# Side chains at the interface of an antibody Fv and dynein light chain

The target was dynein light chain from vascular plants (Tracheophyta).

Target sequence: MLEGKALIQDTDMPKRMQLQAMSCASQALDLFDVADCKNIAAHIKKEFDRRYGPGWQCVVGSNFGCFFTHREGTFIYFCLETLYFLIFKAAAAATPA

Starting Fv, numbered sequentially along each chain: VH: QVQLVQSGAEVKKPGASVKVSCKASGYILLNVLYNWMRQAPGQGLEWMGWIKPRNGKTTYADKFQGRVTFTLDTSISTAYMELSRLRSDDTAVYYCARAHIILGSFYLRKWGQGTLVTVSS VL: DVVMTQSPLSLPVTLGQPASISCRSSQSLYDEEVGDVLHWYLQKPGQSPQLLIYLASMRYWGVPDRFSGSGSGTDFTLKISRVEAEDVGVYYCMQELEFRVTFGQGTKLEIK

Here is the predicted structure of the unmutated complex.
């Protein structure tokens, strides 16, 4: 069992994007204290927007519930340290018929 | 801002030991590897090994096995590297760096500022 | 032990021109879970090393997109599409197969 390993809980991202999400979270923990969840989430969202285009969302915390709809292939939920990281792109609104 | 701050420069005689500290700011992270490297003047980087904060397990590069010891004081978020039986060719800048393990891989993102250790007769 | 061999060891480059640095390992660096465990660092004069590329081809966050990595197995390349003055320093490849690390010798990039 490898200590320090990020633990993926659920995802539909391609493997390359999963690795990049976890590396971004690790970078955020090099920049901000683990208690600074808002700035951690902001950093990750901004870096994903810069690399993959706008519209990314990020939630970081130790205890939260959420329910959302996401675009296919854009979702990851993982644990690193004592924090859970949720990254996704929100689904576009349907065009009324 | 999270930083790795290393102890100050040291001058030692051959045969002595040196202990370099590496203090992390903020909350202690237990799911990382603290790595130690050195760089002799004008030379490249050389890996010395790592320590896991979670369980204290260590791995040493073969060249340093028997002369180097890594320890950790989790109460003050500080990793230590002690190198014994110093020789003049141990003169180098010593670096700590840490990394999370991501799916069985790690890469060194955050490095300390370096500690010059000079061994002179 | 895995031996990492870089070439060239000295690389003078004209500003705005491309640069390419090669790194060869004595054995395959492929890991079935993550791919090739080969990383690139830049050490600017008077500074600690900084990560540029991880897992052979993934550009680290905040690194300019003129940096790219490629290769697999035993042969890897770092490319800079247009060298800028701030790119001066020593470039190292690093492997961490089985959690044991070795570095290449370093490539000193200079503006000529």
């Amino acid at each position: 069992m490898l200590e320090g390993k990020a633990l993926i809980q659920d995802t539909d991202m391609p493997k390359r994007m999963q690795l990049q999400a976890m590396s971004c979270a690790s970078q955020a923990l090099d920049l901000f204290d683990v208690a600074d969840c808002k700035n951690i989430a902001a950093h990750i969202k901004k870096e994903f927007d810069r690399r993959y285009g706008p519209g990314w969302q990020c939630v970081v915390g130790s205890n939260f519930g959420c329910f959302f709809t996401h675009r296919e292939g854009t979702f990851i939920y993982f644990c690193l340290e004592t924090l859970y990281f949720l990254i996704f792109k929100a689904a576009a609104a349907a065009t009324p018929a | 801002q999270v930083q790795l701050v290393q102890s100050g420069a040291e001058v030692k005689k051959p045969g002595a030991s040196v202990k370099v500290s590496c203090k992390a700011s903020g909350y202690i992270l237990l799911n990382v590897l603290y790595n130690w490297m050195r760089q002799a003047p004008g030379q490249g980087l050389e890996w010395m090994g790592w320590i896991k904060p979670r369980n204290g397990k260590t791995t040493y590069a073969d060249k340093f096995q028997g002369r180097v010891t890594f320890t950790l004081d989790t109460s003050i978020s500080t990793a230590y590297m002690e190198l014994s039986r110093l020789r003049s060719d141990d003169t180098a800048v010593y670096y700590c760096a840490r990394a999370h393990i991501i799916l069985g891989s790690f890469y060194l993102r955050k490095w300390g500022q370096g500690t010059l250790v000079t061994v002179s007769s | 032990d895995v031996v990492m061999t870089q070439s060239p060891l000295s690389l003078p480059v004209t500003l705005g021109q491309p640069a390419s640095i090669s790194c060869r390992s004595s054995q395959s660096l492929y890991d079935e879970e993550v791919g090739d465990v080969l990383h690139w660092y830049l050490q600017k004069p008077g500074q600690s090393p900084q990560l540029l590329i991880y897992l052979a081809s993934m550009r680290y966050w905040g690194v300019p997109d003129r940096f790219s990595g490629s290769g697999s197995g035993t042969d890897f390349t770092l490319k800079i599409s247009r060298v800028e003055a701030e790119d001066v320093g020593v470039y190292y490849c690093m492997q961490e197969l089985e959690f044991r690390v070795t570095f290449g010798q370093g490539t000193k990039l200079e503006i000529k």

Every structure and outcome here was predicted by computation, and none was confirmed by experiment.

## VL CDR-L2 and VH CDR-H1

Round 1 tested VL S57->D, at a serine that hydrogen-bonded to target R16 through both backbone and side chain. The predicted consequence was stronger binding, and this variant became the template, the best design so far and the basis for further mutation. The aspartate formed a salt bridge with R16, probably a better match for the positive charge than a neutral hydroxyl. Elsewhere, VH K52 gained a salt bridge to target E3, while VH I101 lost a backbone hydrogen bond to target A6.

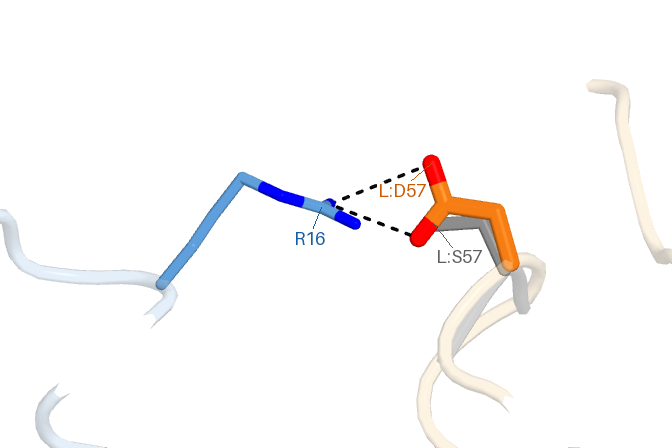
VL S57->D beside target R16, with the old side chain gray, the new one orange and the target blue. Dashes in these pictures mark polar contacts in a single prediction; the text counts only contacts that most of the models share.

Round 2 made VH L29->I, where the leucine rested against target E81. Predicted affinity stayed about level, and the template was retained. Isoleucine only grazed E81, which suggested that close packing there contributed little.

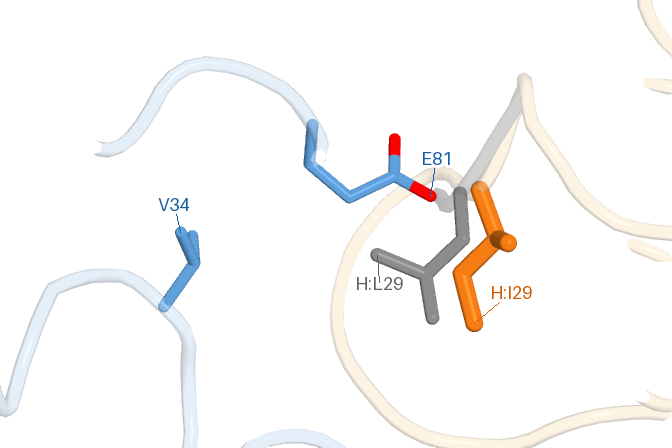
VH L29->I with target V34 and E81.

## VL W61 and the VH loops

Round 3 introduced VL W61->I. The tryptophan lay against target Q20, C24, Q27, E47, F48 and R51, all helical residues, and hydrogen-bonded to target S23, Q27 and the backbone of Q20. Relative to the template, the variant was predicted to bind far worse. Isoleucine reached only C24, Q27 and E47 and made none of those hydrogen bonds, apparently being too small to span the site.

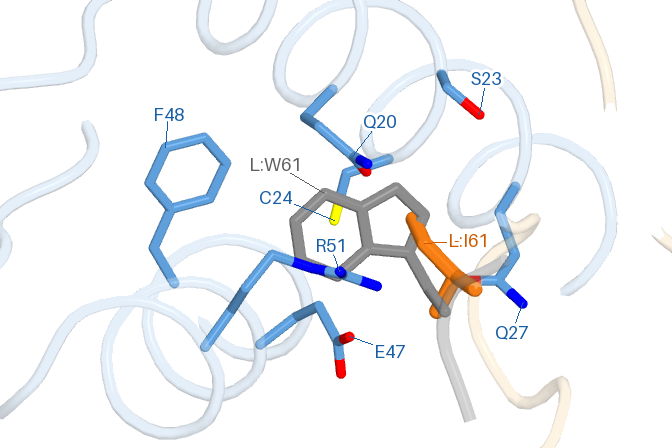
VL W61->I with target Q20, S23, C24, Q27, E47, F48 and R51.

Round 4 returned to the template and replaced the same helix-spanning tryptophan through VL W61->V. With this mutation, the modelled Fv bound much more loosely, so W61 stayed. Valine touched just target Q27 and E47, and the likely cost was the loss of both a broad ring surface and its hydrogen-bond donor.

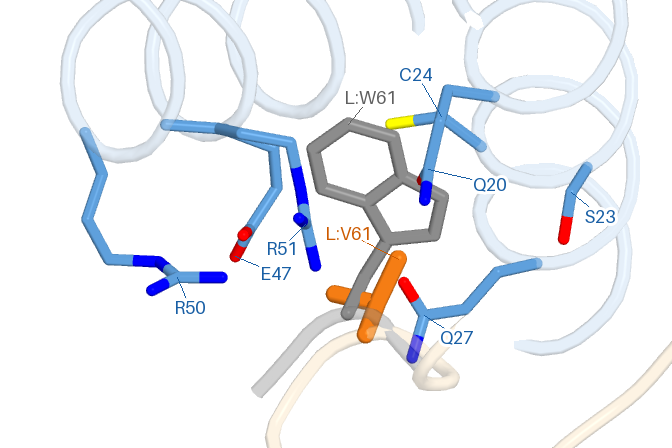
VL W61->V with target Q20, S23, C24, Q27, E47, R50 and R51.

Round 5 tested VH L103->I in CDR-H3, where leucine contacted target L19 and M22. The variant was expected to bind about as tightly as the template and was not adopted. Isoleucine kept M22 but lost L19, so this hydrophobic patch seemed to tolerate a change in branching.

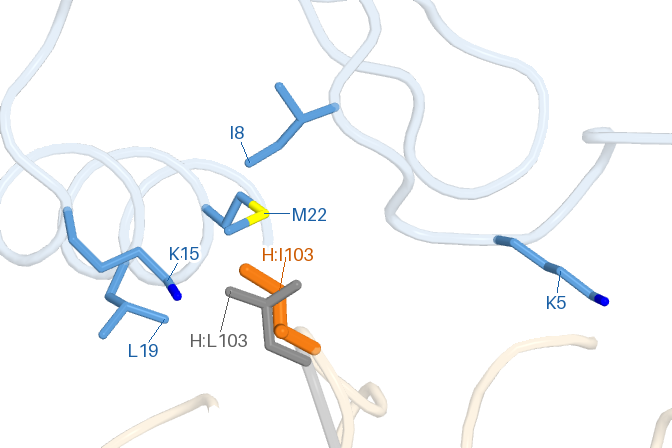
VH L103->I with target K5, I8, K15, L19 and M22.

Round 6 made VL W61->Y, exchanging the ring that stretched from target Q20 to F48 and R51. With tyrosine present, the hold on the target was predicted to loosen, and the template stood. Tyrosine packed only against target Q27 and E47, and neighbouring VL Y60 lost its backbone hydrogen bond to R51. A ring bearing a hydroxyl apparently could not reproduce the shape and bonding geometry of tryptophan's indole.

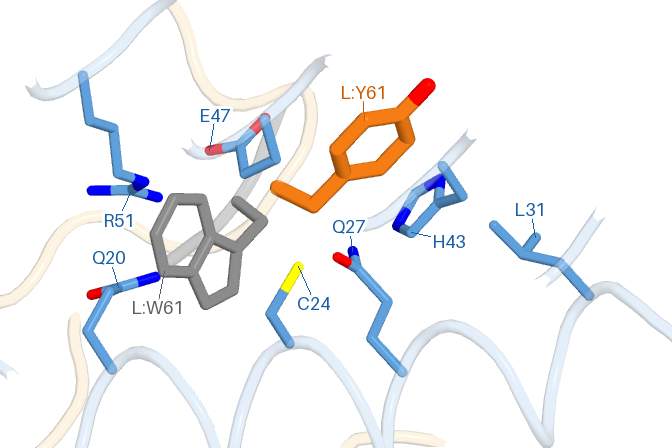
VL W61->Y with target Q20, C24, Q27, L31, H43, E47 and R51.

Round 7 introduced VH G26->Y at a CDR-H1 glycine that only brushed target D33. The predicted result was essentially preserved binding, leaving the template unchanged. Tyrosine packed against D33, but VH Y27 lost its backbone hydrogen bond to that residue, and VH R98 lost a salt bridge to target D30. Gains and losses may have cancelled.

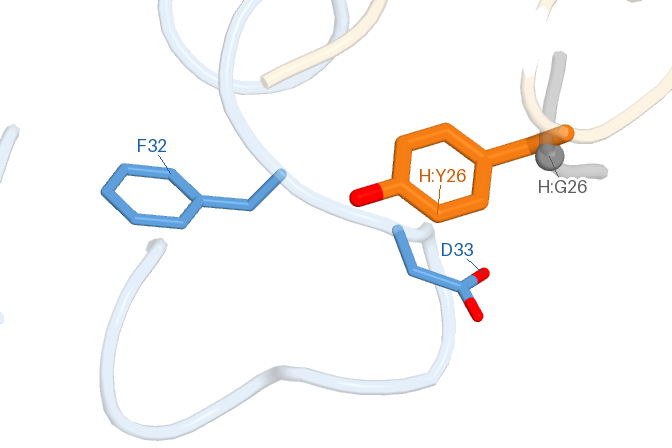
VH G26->Y with target F32 and D33.

## VL position 58 and the helix carrying target R16

Round 8 tested VL M58->L, where methionine lay against target R16 and L19. Predicted affinity rose, and the variant became the template. Leucine packed against target R16 and Q20, while the backbones of VL V34 and VL L55 gained hydrogen bonds to R16. The shorter, branched side chain may have let the arginine settle among these partners.

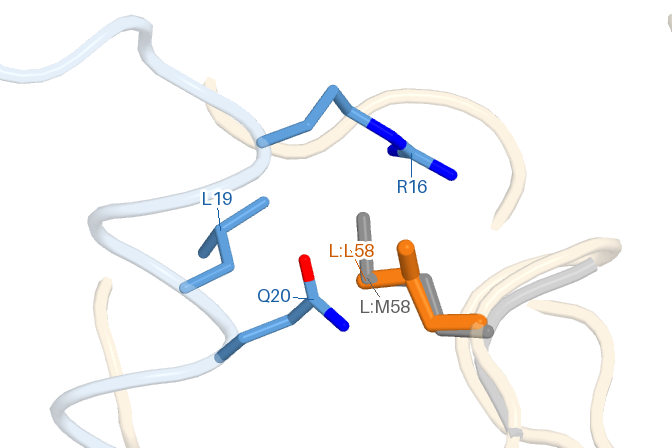
VL M58->L with target R16, L19 and Q20.

Round 9 made VL L58->Y, replacing the leucine now touching target R16 and Q20. Compared with the new template, the variant was predicted to bind worse and was set aside. Tyrosine kept both contacts and added target L19, yet the bonds from VL V34 and VL L55 to R16 disappeared, as did a salt bridge from VL E33 to target K15. The bulky ring probably disturbed more than its extra packing repaid.

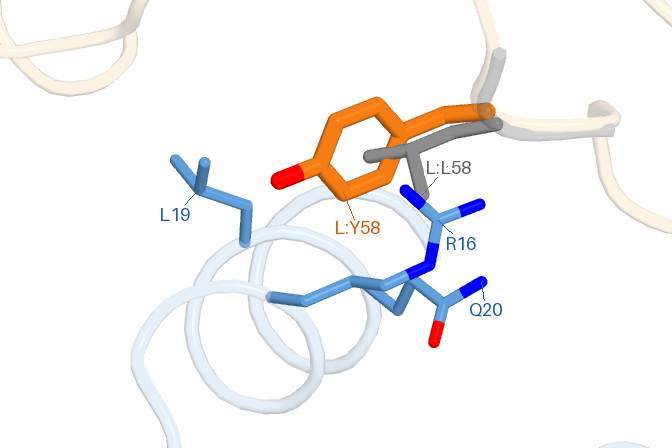
VL L58->Y with target R16, L19 and Q20.

## VH CDR-H3 and CDR-H1

Round 10 introduced VH R109->A. The arginine had packed against target S26 and formed a salt bridge with target D30. With this mutation, the modelled Fv bound more tightly and became the template. Alanine scarcely reached D30, but VH V2 gained packing against target L31 and F32 and a backbone hydrogen bond with L31. VH H100 meanwhile lost contacts with target S26, L80 and E81. Removing the long side chain may have let the start of VH seat more closely, outweighing those losses.

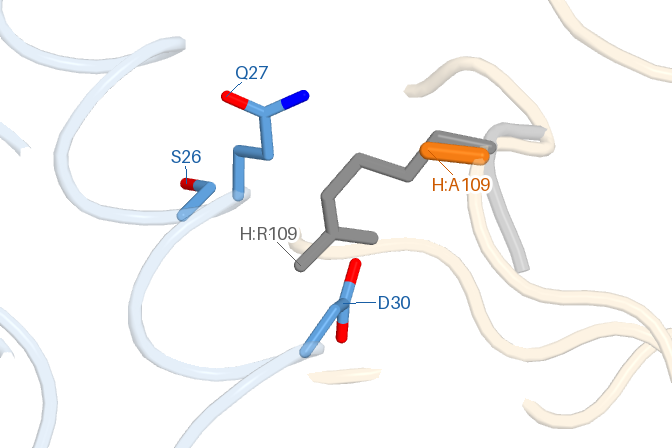
VH R109->A with target S26, Q27 and D30.

Round 11 tested VH G104->N, at a glycine in marginal contact with target K5. The variant was computed to bind about as tightly as the template, which was kept. Asparagine found no consistent partner on the target and so presumably had little to add.

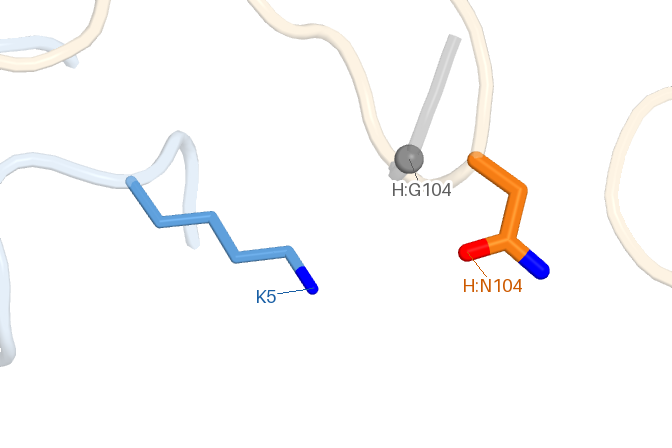
VH G104->N with target K5.

Round 12 made VH L30->Y, where the leucine's backbone hydrogen-bonded to target E81. With tyrosine in place, the grip on the target was expected to hold steady, and the template did not change. The same bond persisted, consistent with a main-chain contact that depended little on the side chain.

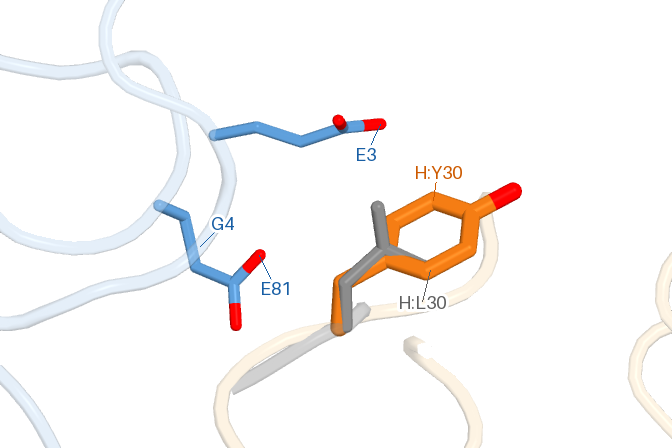
VH L30->Y with target E3, G4 and E81.

## VL CDR-L2 against the target helices

Round 13 introduced VL W61->F. In this template, tryptophan packed against target Q20, S23, C24, Q27, E47, F48 and R51 and still made its hydrogen bonds. The predicted consequence was greatly weakened binding, and the mutation was dropped. Phenylalanine preserved much of the packing but lost Q20, F48 and the hydrogen bonds, suggesting that the indole's reach and NH group mattered beyond aromatic character alone.

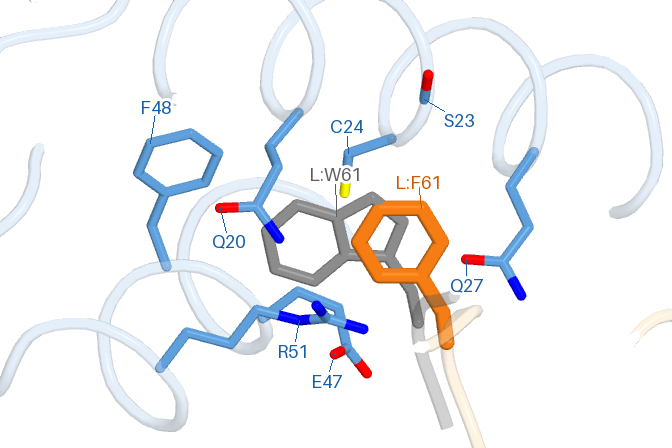
VL W61->F with target Q20, S23, C24, Q27, E47, F48 and R51.

Round 14 tested VL W61->L, starting from that same network of packing and hydrogen bonds. Predicted affinity fell steeply, so the template kept its tryptophan. Leucine touched target Q27, H43 and E47 without hydrogen bonding. Like every other replacement here, it missed target Q20 and F48, and hydrophobicity alone seemed insufficient.

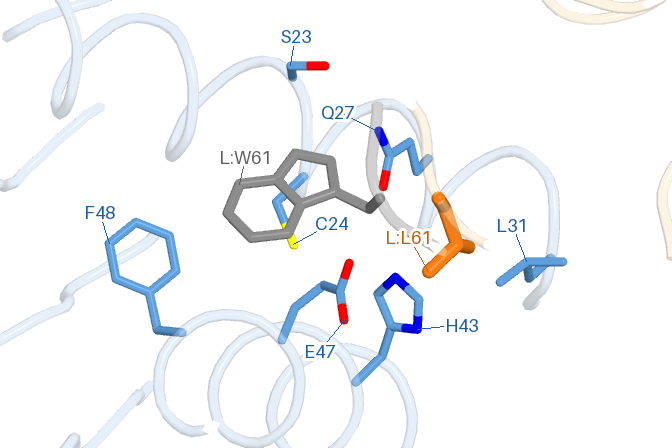
VL W61->L with target S23, C24, Q27, L31, H43, E47 and F48.

Round 15 made VL L58->S at the leucine lying against target R16 and Q20. Relative to the template, the variant was expected to bind worse, and leucine stayed. Serine hardly reached either residue, and VL V34 and VL L55 again lost their backbone bonds to R16. Since methionine and tyrosine also lacked those bonds, leucine's particular size and shape probably supported them.

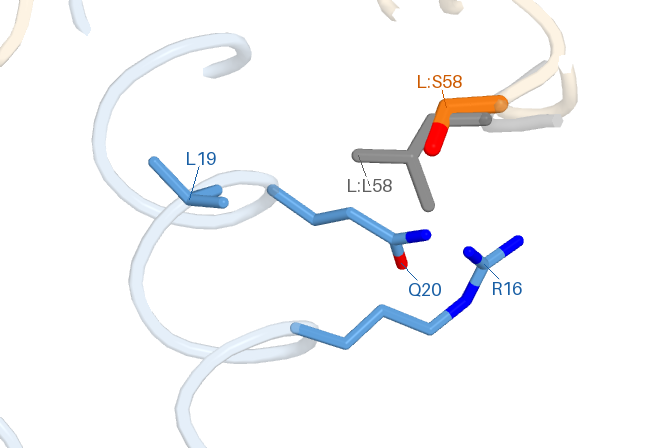
VL L58->S with target R16, L19 and Q20.

## VH CDR-H1 and the loop around target D33

Round 16 introduced VH Y27->F. The tyrosine packed against target D33 and V34, and its backbone hydrogen-bonded to D33. With this mutation, the modelled Fv bound much like the template, which was retained. Phenylalanine kept those contacts and added target A35, so the hydroxyl appeared dispensable.

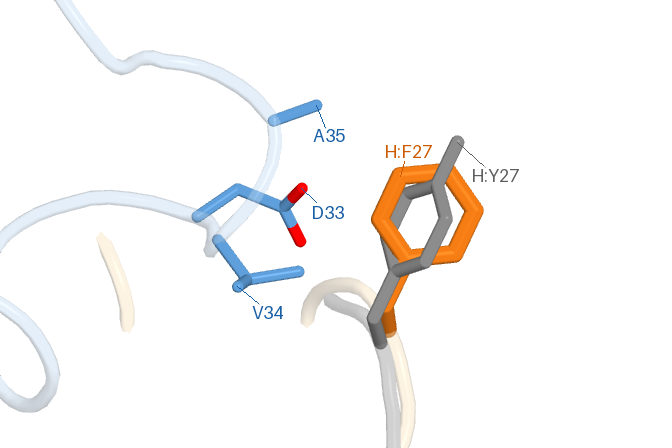
VH Y27->F with target D33, V34 and A35.

## The whole interface

The best design combined VL S57->D, VL M58->L and VH R109->A. It was predicted to bind far better than the starting Fv, and its interface was modelled with confidence.

Final sequence: VH: QVQLVQSGAEVKKPGASVKVSCKASGYILLNVLYNWMRQAPGQGLEWMGWIKPRNGKTTYADKFQGRVTFTLDTSISTAYMELSRLRSDDTAVYYCARAHIILGSFYLAKWGQGTLVTVSS VL: DVVMTQSPLSLPVTLGQPASISCRSSQSLYDEEVGDVLHWYLQKPGQSPQLLIYLADLRYWGVPDRFSGSGSGTDFTLKISRVEAEDVGVYYCMQELEFRVTFGQGTKLEIK

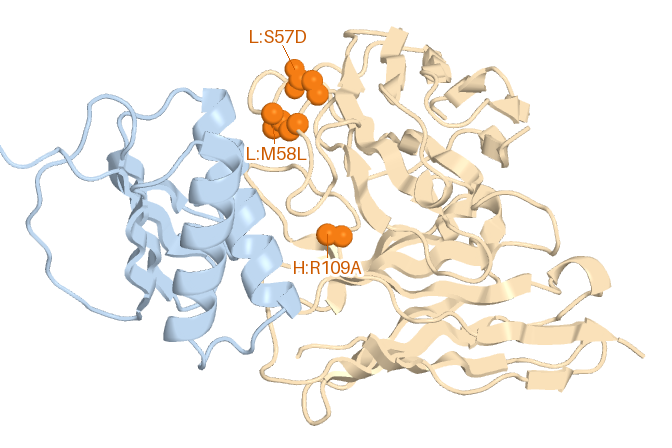
The final complex, with the target pale blue, the Fv pale orange, and the side chains of VL D57, VL L58 and VH A109 as orange spheres.

The predictions favored a binder anchored by VL CDR-L2 on the target's helices. Above all, they favored tryptophan at VL 61, reaching from target Q20 and S23 across to F48 and R51. Around target R16, they preferred a negatively charged aspartate at VL 57 and a medium-sized, branched leucine at VL 58. At VH 109, a small alanine was preferred to arginine despite the salt bridge it gave up.

VH positions 26, 27, 29, 30, 103 and 104 each tolerated the one substitution tried, without a clear predicted gain. The changes to avoid, according to the predictions, were smaller aromatic or aliphatic side chains at VL 61, and either a bulky ring or a small polar side chain at VL 58.